# Designing a minibinder for a flavin reductase

The binder covers a mixed surface on a flavin reductase from Paracoccaceae, where strands and loops lie between helices and hydrophobic side chains sit among charged ones. The binder itself has 63 residues and three helices.

Target sequence: MDGAKDFQMTSFLPGPGSERLLRDALGLFGTGVTVVTAQGPDGPVAITANSFSSVSLSPALVLWSVDLNSDRCPIFREAKFTAIHVMSHDQANLALRFAKNGNDFDAVDWTRSDTGVPLLNGCLSRFECETFADHPGGDHRILVSQVLRVTRSDMDPLLFAKGRFGRFVKND

Starting binder: MSEDYEDYEDVIEDIVDQVDPSDSDDEIEELVLDYFRQGNGDLPLNIAYRLSELIREVLEERR

All structures and outcomes here are computed predictions, not measurements. Each step swaps binder residues in the parent, the best design so far.

## 1. What does Leu33→Tyr/Tyr35→His/Ile47→Leu/Glu53→Asp do?

It is expected to reduce affinity. In the parent, binder Ile47 rests on target Phe160, while the other three only graze the target. The variant cannot be placed reliably, and no single swap can be blamed. The starting design remains the parent.

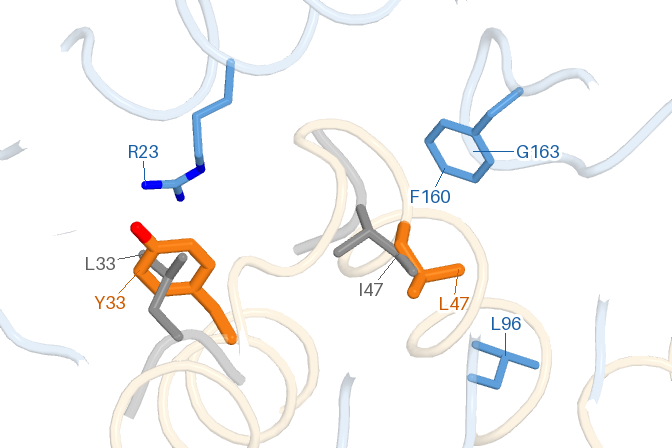
Ile47→Leu and Leu33→Tyr near target Arg23, Leu96 and Phe160, with old side chains gray, new ones orange and target residues blue. In every panel, a dashed line is a polar contact in that particular model; the text follows the consensus of the predictions, so the two can differ.

## 2. How does Asp42→Ser fare?

Affinity is expected to stay about the same, so the parent stands. Binder Asp42 touches target Ile47 but lies near the like-charged Asp67. Serine removes that repulsion and keeps no steady contact, while binder Arg37 loses its salt bridge to target Asp67. These effects may cancel.

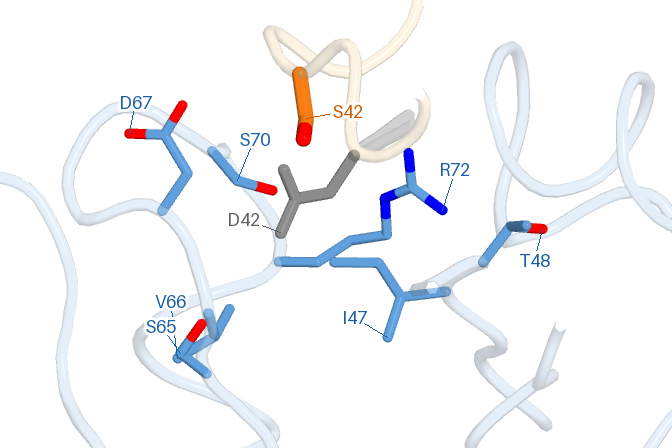
Asp42→Ser near target Ile47, Asp67 and Arg72.

## 3. What follows from Tyr8→Met?

Reduced affinity is expected. Tyr8, in the binder's first helix, lies against target Leu96 and Phe165 and hydrogen-bonds to the Gly163 backbone. Methionine has neither ring nor hydroxyl, which may explain why no dependable pose emerges.

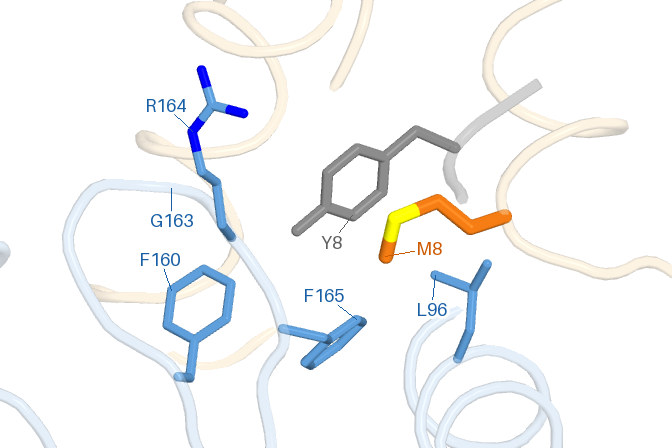
Tyr8→Met beside target Leu96, Gly163 and Phe165.

## 4. What about Asn40→Pro/Asp42→Asn/Tyr49→Lys/Ser52→Pro?

This set is expected to reduce affinity. In the parent, these positions meet target Arg72, Ile47, Arg20 and Asp24; the variant's placement is uncertain. Proline cannot donate a backbone hydrogen bond and could distort the third helix at position 52, though no swap is isolated.

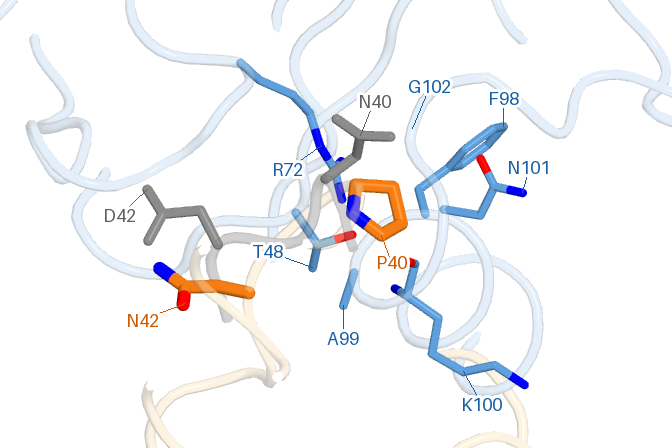
Asn40→Pro and Asp42→Asn, overlaid on the parent's pose near target Thr48, Arg72 and Ala99.

## 5. Where does Tyr8→Met/Phe36→Tyr/Gly41→Gln/Glu53→Gln lead?

The expected result is reduced affinity, with no trustworthy pose. Binder Phe36 and Gly41 both meet target Ala99 in the parent, while Glu53 only brushes Arg20. Tyr8→Met has a similar outcome alone, so little can be learned about its companions.

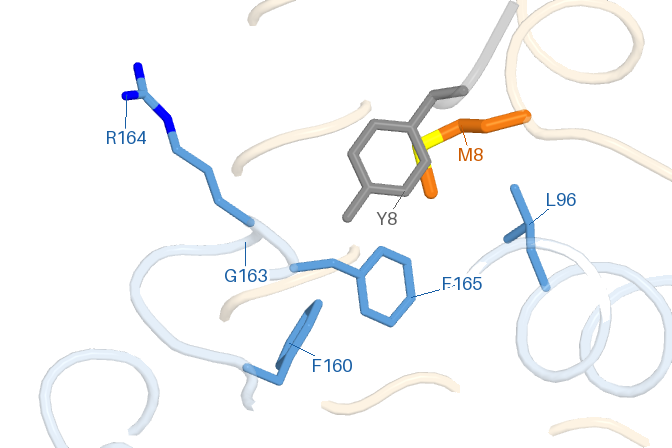
Tyr8→Met, overlaid on the parent's pose near target Leu96 and Phe165.

## 6. What is the effect of Tyr8→Gln?

It is expected to reduce affinity, and the binder finds no clear placement. Glutamine can hydrogen-bond but offers no flat face to target Leu96 and Phe165. Together with the methionine result, this suggests that flexible chains replace the ring poorly.

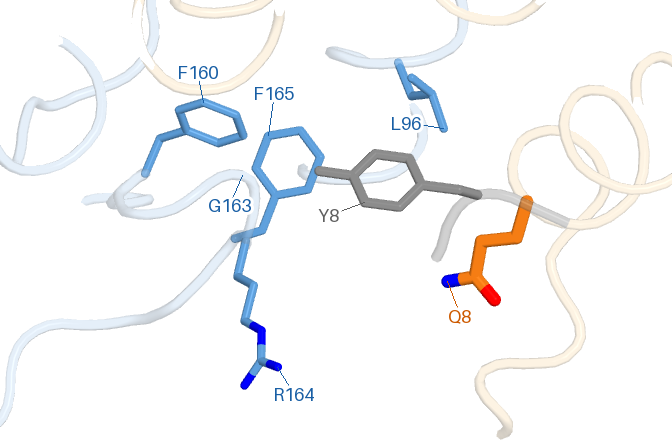
Tyr8→Gln, overlaid on the parent's pose near target Leu96, Gly163 and Phe165.

## 7. How does the binder respond to Phe36→Leu?

Affinity is expected to be reduced. In the second helix, binder Phe36 covers target Ala99 and Lys100. The leucine variant has no reliable pose, suggesting that ring size or shape matters beyond hydrophobicity.

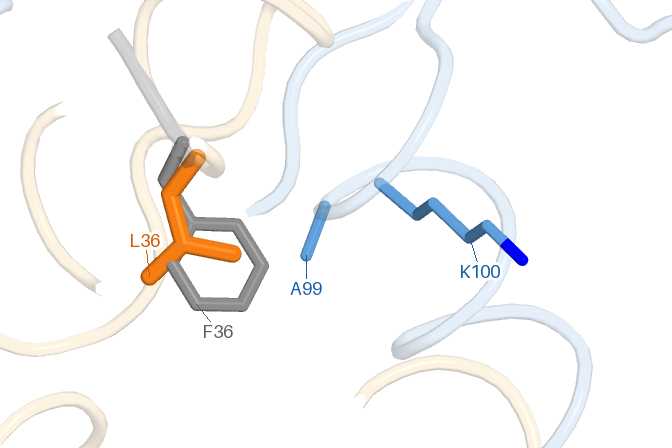
Phe36→Leu beside target Ala99 and Lys100.

## 8. What does Arg37→His do?

Little change in affinity is expected. This binder loop residue gives up its salt bridge to target Asp67 and its contact with Asn69, and histidine only skims Ser70 and Asp71. The pose shifts, bringing binder Leu43 onto target Phe160, which may compensate. The starting design is still the parent.

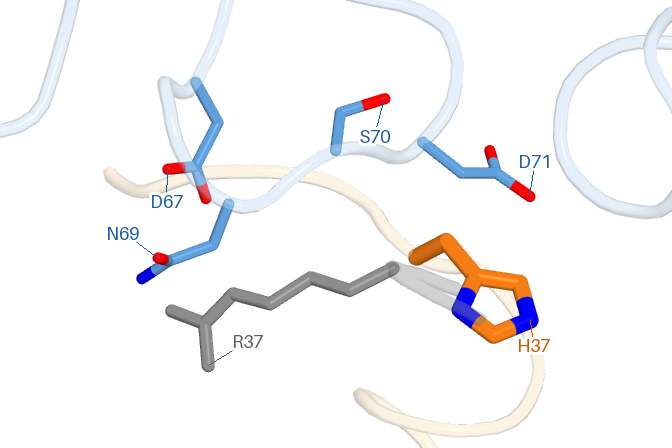
Arg37→His near target Asp67, Asn69, Ser70 and Asp71.

## 9. What comes of Asp26→Glu/Gln38→Asp/Leu43→Phe/Leu45→Gly?

These swaps are expected to enhance affinity greatly, and all four pass into the new parent. The pose shifts. Where binder Leu43 has no steady partner, phenylalanine nestles among target Val33, Thr48, Asn50, Ala99, Phe160 and Phe165.

In the binder's loop, Asp38 turns a glancing contact into hydrogen bonds with target residues 70–72 and a salt bridge to Arg72. Binder Gly45 gives up contact with target Leu26, and Glu26 has no steady partner. Filling the largely hydrophobic pocket and securing the loop are plausible causes, but this step cannot separate them.

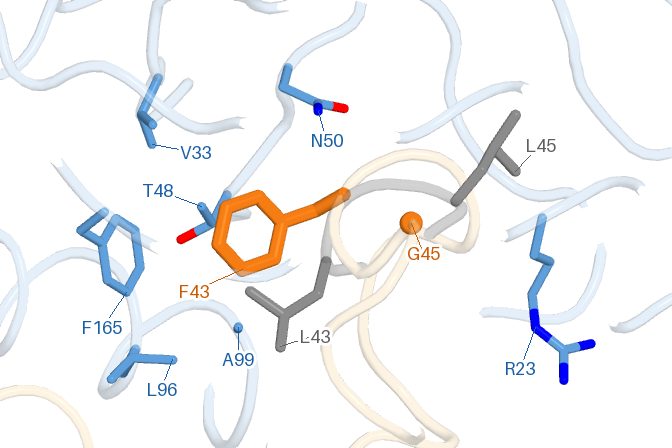
Leu43→Phe and Leu45→Gly with target Arg23, Val33, Thr48, Asn50, Ala99 and Phe165.

## 10. How does Arg50→Ser turn out?

A large reduction in affinity is expected. Binder Arg50, in the third helix, lies along target Gly163 and Arg164 despite the like charge. Serine hydrogen-bonds to the Gly163 backbone but loses that packing, and binder Tyr8 loses its own bond to Gly163. The long side chain apparently outweighs the repulsion.

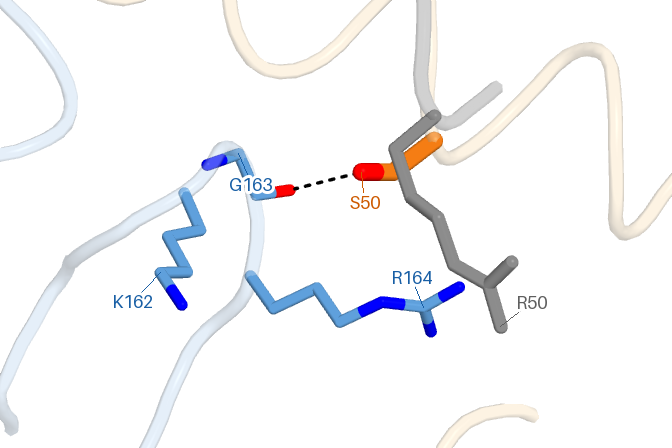
Arg50→Ser beside target Lys162, Gly163 and Arg164.

## 11. What happens with Asp42→Leu?

It is expected to enhance affinity and is carried forward. Binder Asp42 now makes only faint contact with target Asn50 and His140, whereas leucine settles against His140. Binder Glu26 and Glu29 also gain salt bridges to target Arg20 and Arg23, respectively. Nonpolar bulk may supply what serine does not, although step 2 involves a different pose.

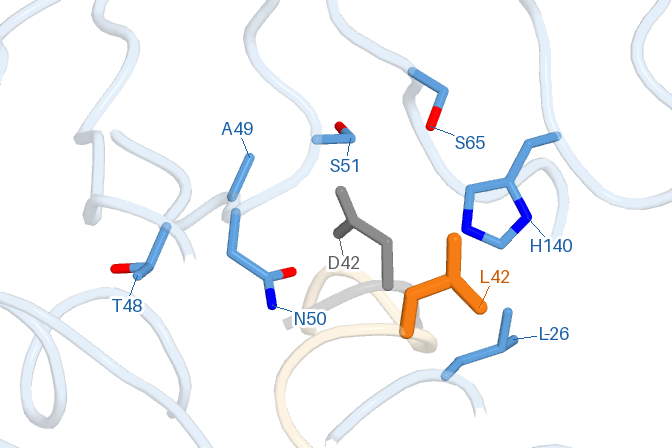
Asp42→Leu near target Leu26, Asn50 and His140.

## 12. What does Asp4→Gln bring?

This swap is expected to reduce affinity. Near the binder's N-terminus, glutamine still touches target Arg164 and adds a hydrogen bond to the Phe165 backbone, but the salt bridge to Arg164 disappears. The charge pair seems more valuable.

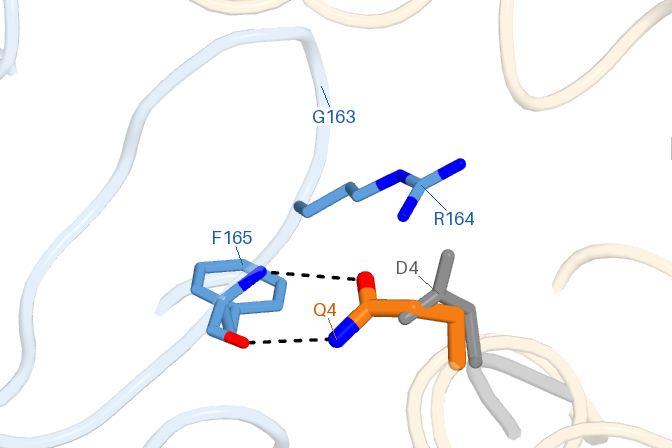
Asp4→Gln beside target Arg164 and Phe165.

## 13. And Asp38→Gln?

Affinity is expected to be sharply reduced. The binder's backbone still bonds to target Ser70 and Arg72, but the salt bridge to Arg72 and the hydrogen bond to the Asp71 backbone vanish. Salt bridges from the second helix also go. This reversal supports a role for Asp38 in the gain at step 9.

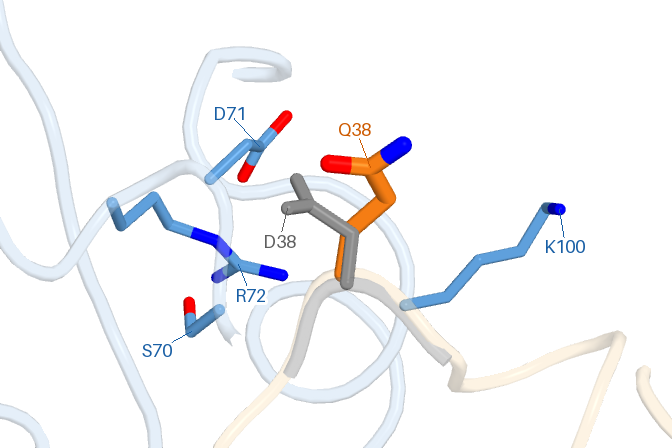
Asp38→Gln near target Ser70, Asp71 and Arg72.

## 14. How does Asn40→Asp compare?

Reduced affinity is the expectation. Binder Asn40 hydrogen-bonds to the backbone of target Ser65 and Asp67. Aspartate keeps the contact with target Ile47 and bonds to His140, but loses both backbone links and brings negative charge near Asp67. A neutral amide, which can donate hydrogen bonds, probably fits better.

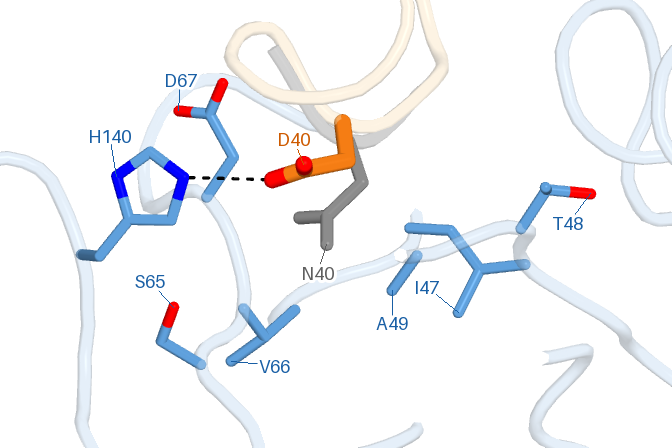
Asn40→Asp among target Ile47, Ser65, Asp67 and His140.

## 15. What results from Tyr8→Phe/Asp38→Asn/Phe43→Ile/Asn46→Gly?

The combination is expected to reduce affinity substantially. Binder Phe8 keeps its packing but loses the hydrogen bond to target Gly163, and Asn38 lacks the salt bridge to Arg72. Binder Ile43 reaches only Phe160 in the target's pocket, while Gly46 forfeits hydrogen bonds to target Arg23, Asn50 and Gly163. Any of these losses could contribute.

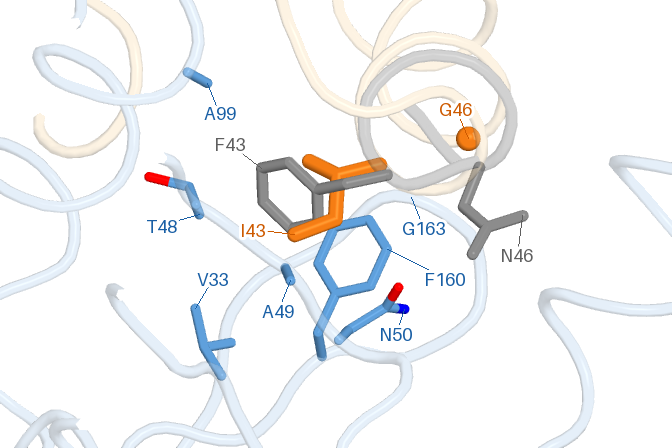
Phe43→Ile and Asn46→Gly near target Thr48, Asn50, Phe160 and Gly163.

## 16. What is the outcome of Glu29→Asp?

It is expected to reduce affinity steeply. Binder Glu29 lies against target Arg20 and forms salt bridges with both Arg20 and Arg23. Aspartate, one carbon shorter, keeps only the bridge to Arg20. Reach therefore seems to matter alongside charge.

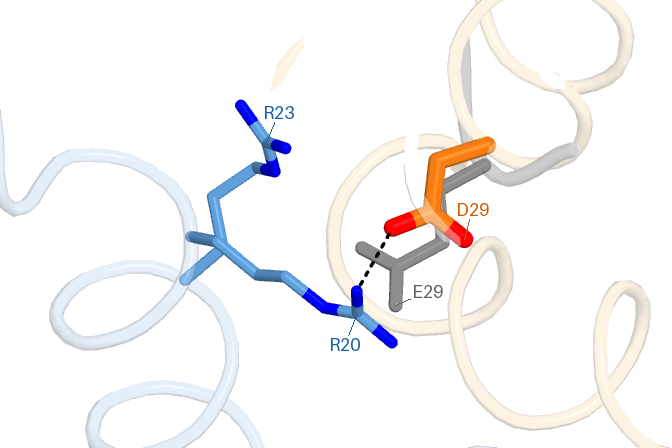
Glu29→Asp facing target Arg20 and Arg23.

## 17. What does Ile47→Met do?

Enhanced affinity is expected, and the swap is kept. Binder Met47 retains isoleucine's contact with target Phe160 and also reaches Leu96, probably through its longer, flexible chain. Binder Phe43 regains target Val33, and Gly39 bonds to target Ser70. Binder Asp38 loses its salt bridge to Arg72 and its bond to the Asp71 backbone, so those contacts may not fully explain step 13.

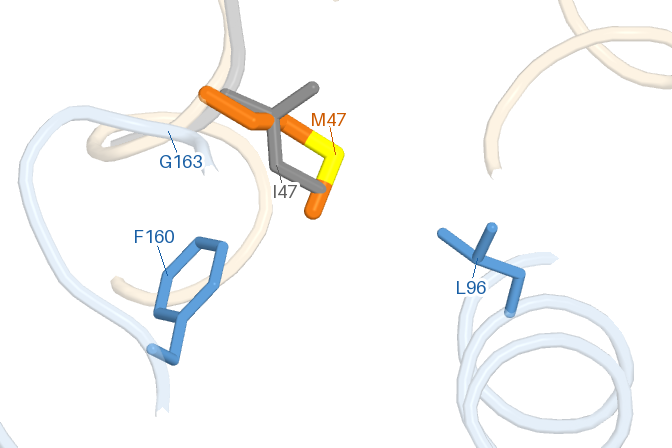
Ile47→Met beside target Leu96 and Phe160.

## What this target wants

The best design comes from step 17 and carries Asp26→Glu/Gln38→Asp/Asp42→Leu/Leu43→Phe/Leu45→Gly/Ile47→Met. Its interface is modelled with confidence, and its predicted affinity is far above the starting design's.

Final binder: MSEDYEDYEDVIEDIVDQVDPSDSDEEIEELVLDYFRDGNGLFPGNMAYRLSELIREVLEERR

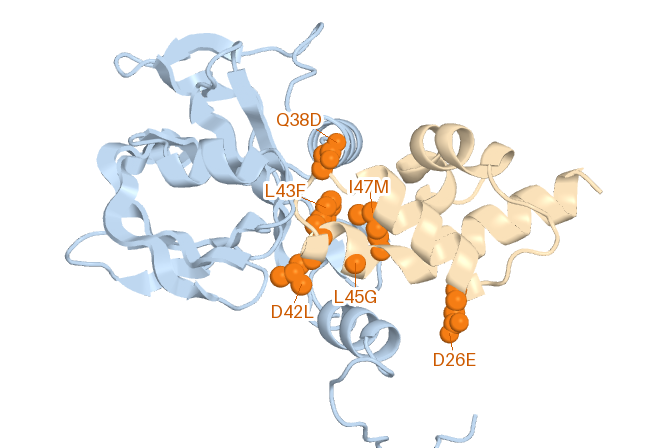
The final complex, with the target pale blue, the binder pale orange and side chains that differ from the start as orange spheres.

The predictions favor a hydrophobic centre: binder Met47 across target Leu96 and Phe160, Leu42 against His140, and rings at binder positions 8 and 36. Binder Phe43 fills the central pocket and Asn46 hydrogen-bonds nearby, although neither is tested alone.

Around that centre, they favor binder Asp4 opposite target Arg164, a full-length Glu29 reaching Arg20 and Arg23, and a long side chain such as arginine at binder position 50. The binder's loop does best with Asp38 beside target residues 70–72 and neutral Asn40 near Asp67.

They disfavor replacing the rings at binder positions 8 and 36 with nonaromatic chains, neutralizing positions 4 or 38, shortening positions 29 or 50, and putting an acid at position 40.